A minibinder against a C40 family peptidase

The starting design is a 94-residue minibinder that sets its second and third helices against a loop-rich surface of a C40 family peptidase from Priestia megaterium. Every structure and binding outcome described here is computed rather than measured.

Target sequence: MDGIVGPATLNALNNASTSTTGSSTVNSSTQETASDIVAYSKKFIGVPYVLGGTSPSGFDCSGFIYYVFKNGGGVTVPRTVATLYQSGKSTSTPNVGDIVFFDITGGPSHAGIYIGNGQFIHAGSSTGVTIASLSNSYWALRYLGSKSVL

Starting binder: MFRTELLTKRGRRLRVRAELERIGREYRFVLRSRDLRELGVSPIRVVVSTSVSVREAWNRIVREVRRGLAKVGVVPEKLDSVFTYIEFRLRELQ

On binder helix 2, R55 and W58 cover target Y49, V50 and L51, while R66 hydrogen-bonds to the backbone of target S126. Helix 3 runs from target N136 and Y138, past S125 and S126, to I104, T105 and S109. Binder F2, on the first strand, also rests on target T105. Each design is made from the best so far, the parent sequence.

Design 1. L79S/S81L/F83L alters helix 3, where L79 grazes target S126, S81 hydrogen-bonds to target Y138, and F83 lies against target S125 and S126. Applied to the parent sequence, these changes are predicted to strongly disfavor binding. No reliable docking emerges, so contacts cannot tell us which is responsible.

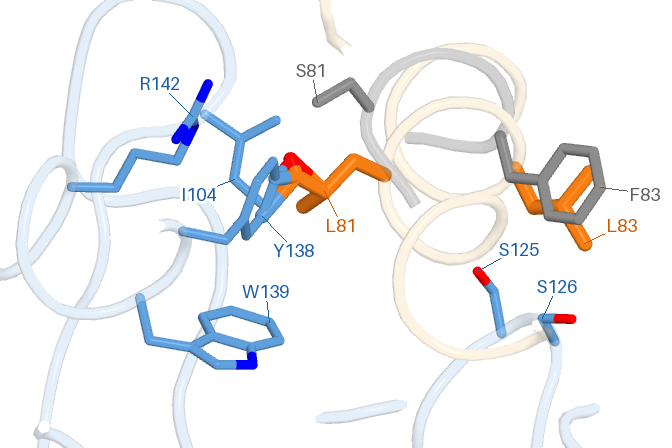
S81L and F83L near target S125, S126 and Y138, with old side chains gray, new ones orange and target residues blue. Each close-up shows one of several predicted models, with close polar atoms joined by dashes; some don't hold up in repeat predictions, and the text doesn't count them.

Design 2. W58T/K78I/D80Y replaces the tryptophan on target Y49 and L51, the lysine on target Y138, and the aspartate bonded to target S125 and S126. The combination greatly weakens predicted binding. The binder has no dependable placement, and lost packing, lost hydrogen bonds or both could be the cause.

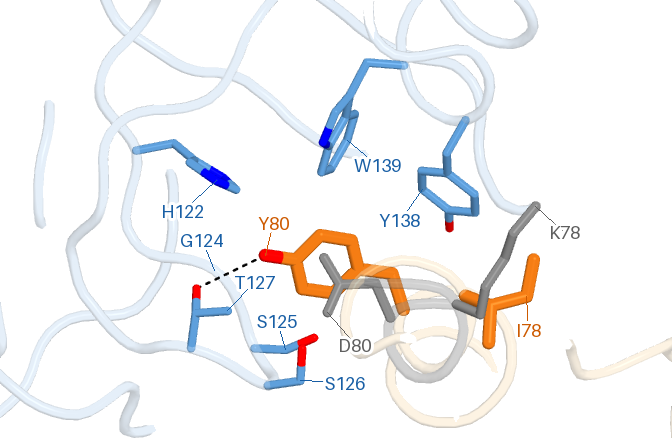
D80Y and K78I beside target S125, S126, Y138 and W139.

Design 3. W58F exchanges only the ring lying on target Y49 and L51. Introduced into this binder, it severely impairs modelled binding. Again there is no trustworthy complex to inspect, but aromatic character alone is apparently insufficient here.

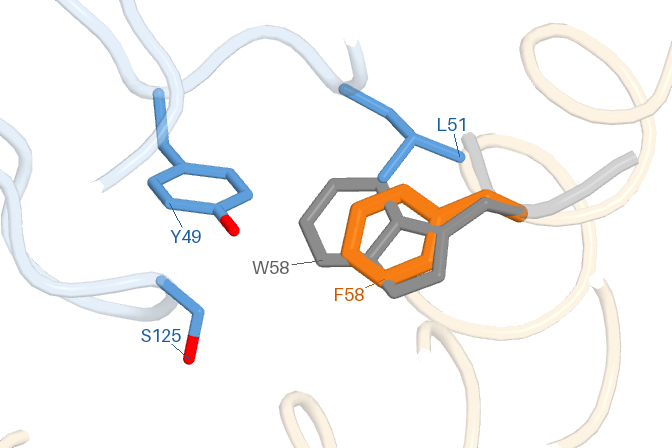
W58F with target Y49, L51 and S125.

Design 4. P76V replaces a helix 3 proline whose backbone hydrogen-bonds to target S126. Computationally, this binder compares favorably with the parent sequence, and it is carried forward. Valine keeps the backbone bond and adds packing against target S126 and T127, a plausible source of the gain.

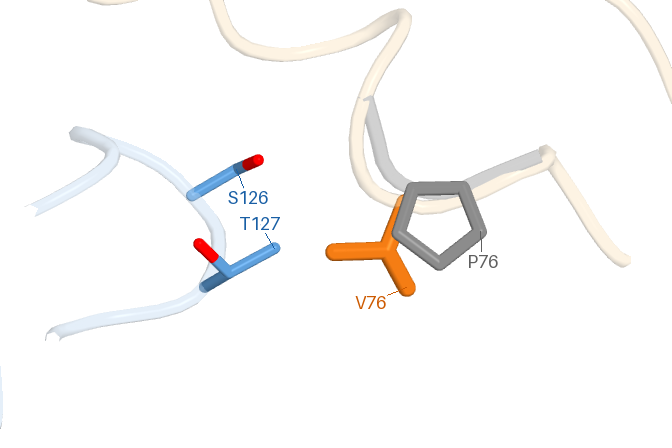
P76V beside target S126 and T127.

Design 5. V76P/K78W/T84F removes that valine from target S126 and T127, along with the lysine on target Y138 and the threonine on target I104 and T105. The variant is expected to bind much more tightly and becomes the parent sequence. Binder P76 retains only its backbone bond, while W78 and F84 inherit their predecessors' partners. Binder E77 gains packing on target Y138 and W139, and binder F88 leaves target S109. A broad indole should suit a tyrosine neighbor, but this comparison cannot apportion credit.

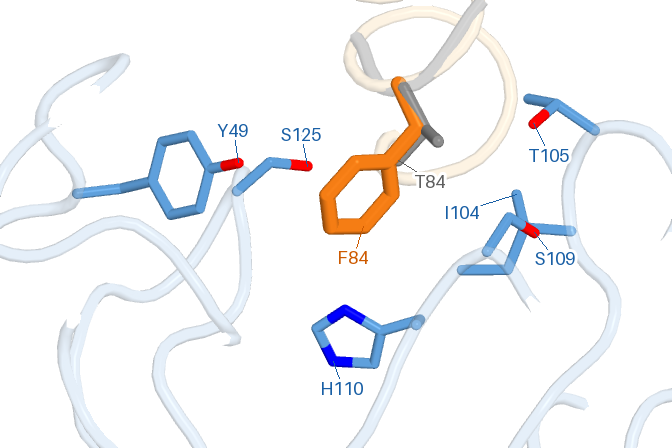
T84F among target I104, T105, S109 and S125.

Design 6. In V54L/D80E/S81D, the outgoing helix 2 valine skims target L51, the aspartate bonds to target S125 and S126, and the serine bonds to target Y138. Together the changes disfavor binding in the prediction. Yet binder E80 spreads onto target G124 and W139, and binder D81 forms a salt bridge with target R142. The richer contacts do not explain the loss, though stripping water from the carboxylates may carry a cost.

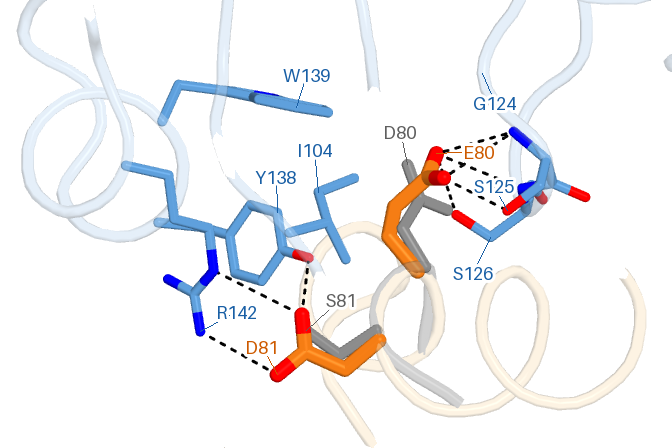
D80E and S81D with target S125, S126, Y138 and R142.

Design 7. D80E alone lengthens the acid that bonds to target S125 and S126 and touches Y138. It leaves predicted binding essentially unchanged, and D80 stays. Glutamate holds both serines and reaches target G124 and W139; binder W78 gains target S137, while binder E77 loses target W139. The setback in design 6 therefore probably involves V54L or S81D.

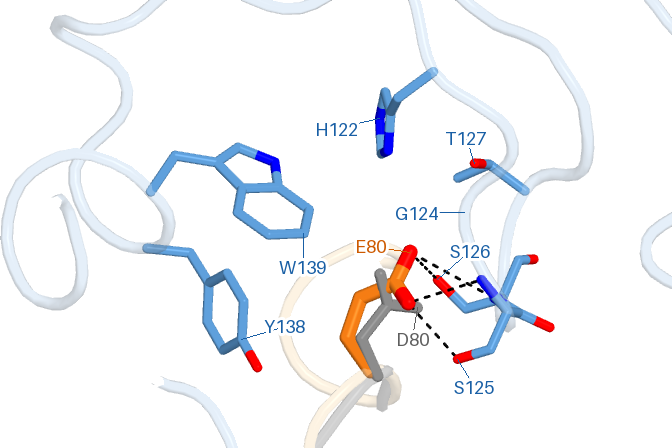
D80E among target G124, S125, S126, Y138 and W139.

Design 8. E77Q neutralizes a helix 3 glutamate that hydrogen-bonds to target N136 and leans on Y138 and W139. In this binder it has no appreciable effect on computed binding and is not kept. Glutamine preserves the packing without the hydrogen bond, suggesting that both bond and charge are dispensable.

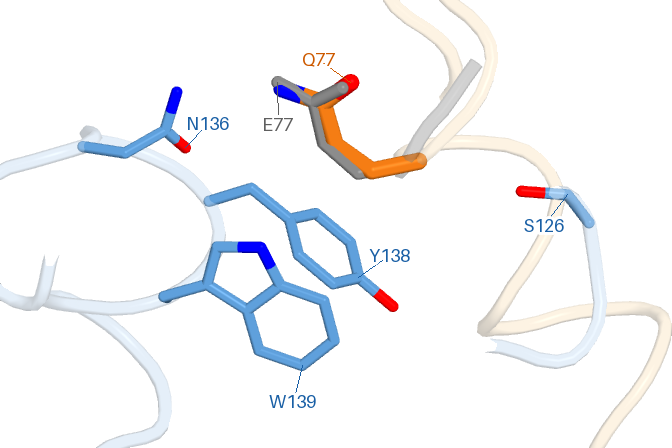
E77Q near target N136, Y138 and W139.

Design 9. E77Y puts a ring in place of the same glutamate beside target N136, Y138 and W139. Computationally, it binds comparably to the parent sequence, which is retained. Tyrosine bonds to target N136 and lies against N136 and Y138, while binder D80 trades its packing on target Y138 for a bond to the S125 backbone. Position 77 seems permissive.

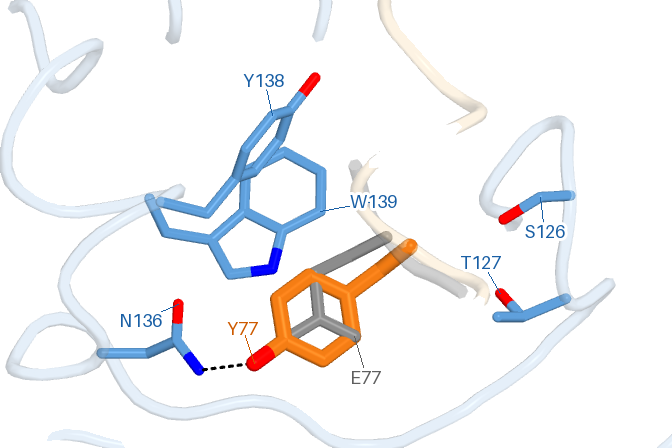
E77Y alongside target N136, Y138 and W139.

Design 10. F84T returns the phenylalanine on target I104 and T105 to threonine. Taken alone, this variant is predicted to bind more tightly, and it becomes the parent sequence. Threonine touches the same partners and binder F88 regains target S109, so the smaller residue probably lets the helix seat better. Only K78W now distinguishes the binder from the start, which isolates that change as the source of the net gain.

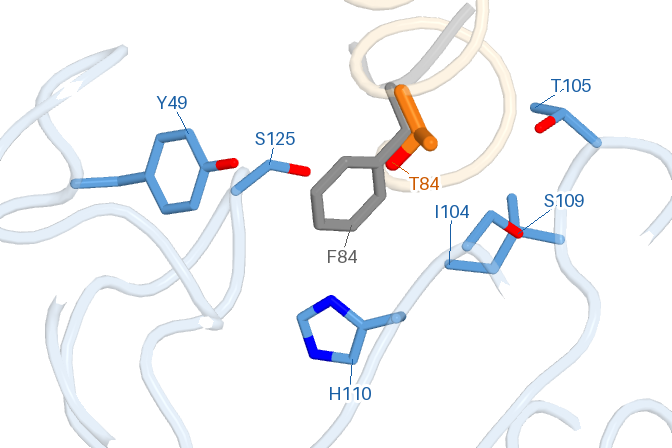
F84T with target I104, T105, S109 and S125.

Design 11. F88M replaces the helix 3 ring resting on target S109. Applied to the parent sequence, it is binding-neutral in the model and is not adopted. Methionine only brushes target T105. The S109 contact thus looks inessential, and its return in design 10 may be a sign of better seating more than a cause.

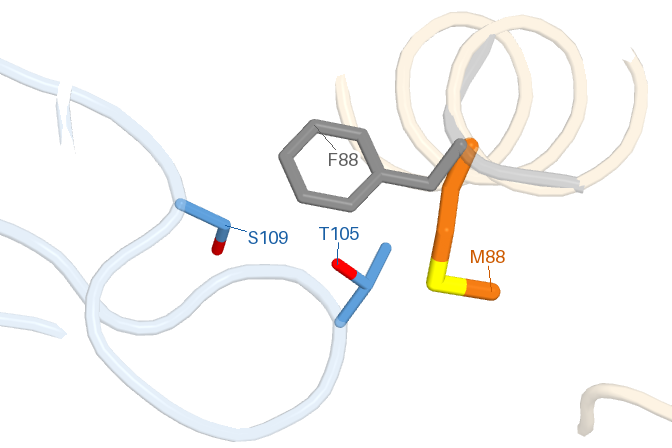
F88M near target T105 and S109.

Design 12. E87D shortens a helix 3 acid that bonds to target Y49, lies on L51 and sits near the like-charged D60. Predicted binding stays about level, so E87 remains. Aspartate keeps all those relationships, including the potential repulsion, which may explain the tie. Elsewhere, hydrogen bonds around target S125 rearrange and binder R55 loses its packing on target L51.

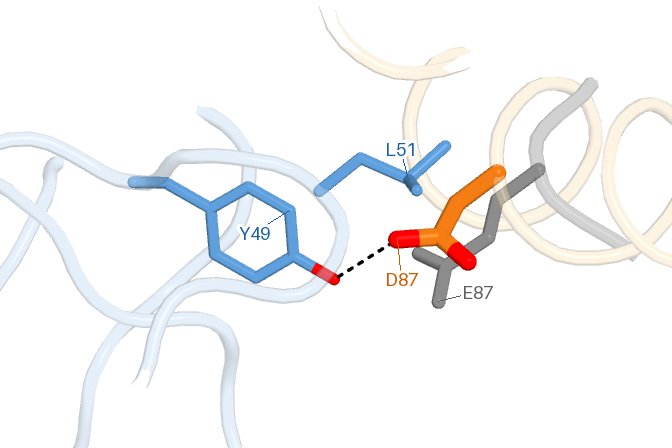
E87D beside target Y49 and L51.

Design 13. F88H makes the ring on target S109 smaller and polar. Introduced into this binder, it makes little difference to expected binding and is left out. Histidine maintains that contact and adds a hydrogen bond to target T105, perhaps merely replacing one to water.

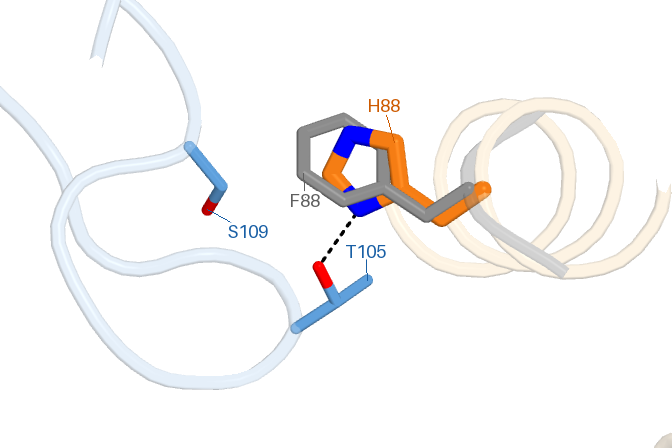
F88H with target T105 and S109.

Design 14. W78F trims the indole lying against target Y138. The computed binding is comparable to that of the parent sequence, which keeps W78. Phenylalanine meets the same tyrosine, suggesting that an aromatic face is enough and the indole nitrogen is unnecessary.

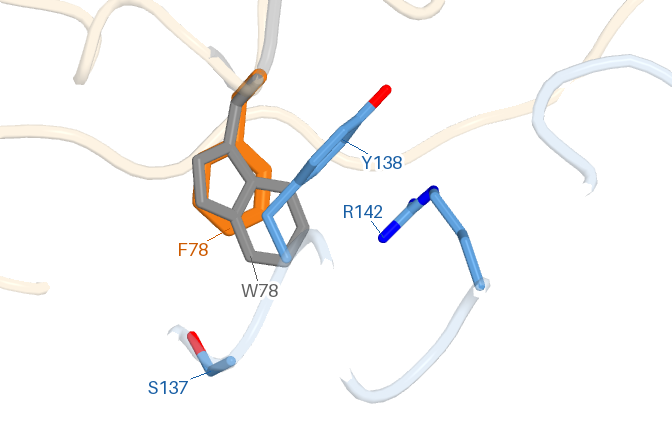
W78F near target S137, Y138 and R142.

Design 15. F2E/W78E/S81E substitutes acids for the phenylalanine on target T105 and the tryptophan and serine on target Y138. This variant is predicted to bind far less tightly. Binder E2 makes no lasting contact and binder E78 scarcely reaches target Y138, although binder E81 holds that tyrosine and pairs with target R142. Lost aromatic packing plausibly outweighs the salt bridge, but the changes are not separated.

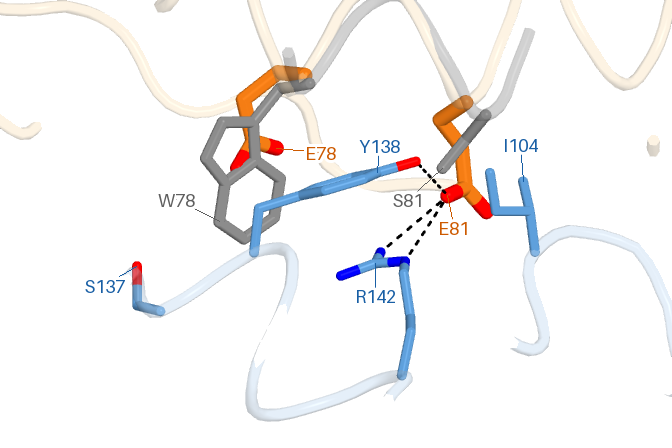
S81E and W78E with target S137, Y138 and R142.

Design 16. F83L alone replaces the ring over target S125 and S126. On the parent sequence it is roughly neutral for predicted binding, and F83 stays. Leucine covers the same serines, apparently well enough. That points toward L79S or S81L in design 1, although the background there lacks W78.

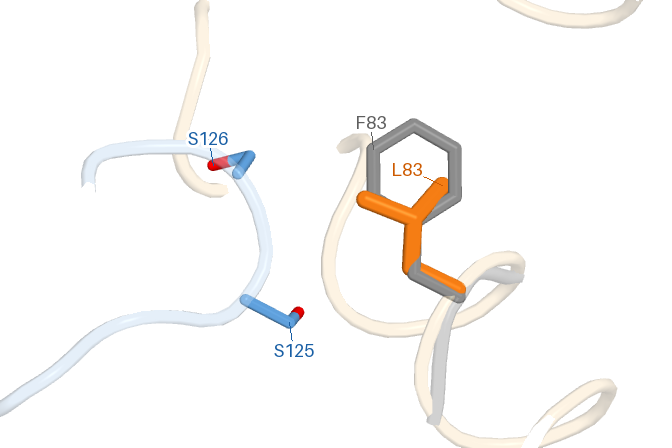
F83L against target S125 and S126.

Design 17. W58Y/P76V/L79M changes the tryptophan on target Y49 and L51, the proline bonded to target S126, and the leucine grazing that serine. Modelled binding is about unchanged, and the parent sequence stands. Binder Y58 and M79 keep the old contacts, and binder V76 again meets target S126 and T127. Binder R66 gains packing on target S126, while binder R55 loses it on target L51. Tyrosine's polar group may supply something phenylalanine lacks, or binder V76 and W78 may mask a cost.

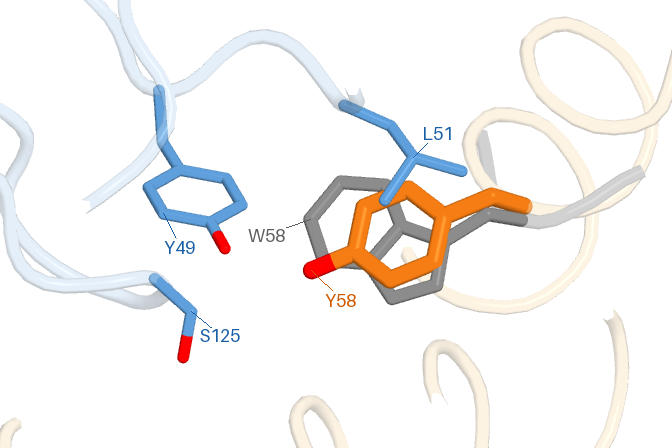
W58Y with target Y49, L51 and S125.

The best overall is design 10, the starting binder with K78W. Its interface is modelled with confidence, and its predicted binding is far better than that of the start.

Final binder: MFRTELLTKRGRRLRVRAELERIGREYRFVLRSRDLRELGVSPIRVVVSTSVSVREAWNRIVREVRRGLAKVGVVPEWLDSVFTYIEFRLRELQ

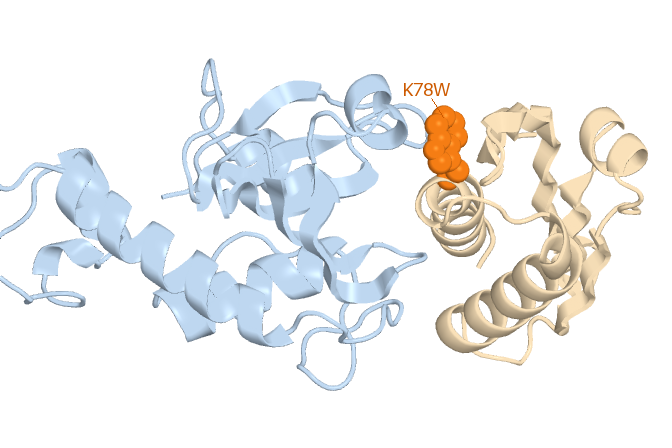
The final complex, with the target pale blue, the binder pale orange and the K78W side chain as orange spheres.

For this target, the predictions favor an aromatic residue at binder position 78 against target Y138, with tryptophan and phenylalanine about equal. At binder 58, over target Y49 and L51, tryptophan is the best-supported choice: phenylalanine fares badly, and tyrosine is tolerated in the one combination tried. The target's S125 and S126 are well served by either acid at binder 80 and by phenylalanine or leucine at 83. Threonine is preferred to phenylalanine at binder 84, facing target I104 and T105. Valine at binder 76 helps in the starting background, while positions 77 and 88 accept varied side chains and 87 takes either acid.

The predictions argue against stripping the binder's aromatic cover from target Y49, L51 and Y138. They also suggest keeping serine at binder 81, since every design replacing it fares worse, though always alongside other changes. In particular, a salt bridge from there to target R142 is no assurance of better predicted binding.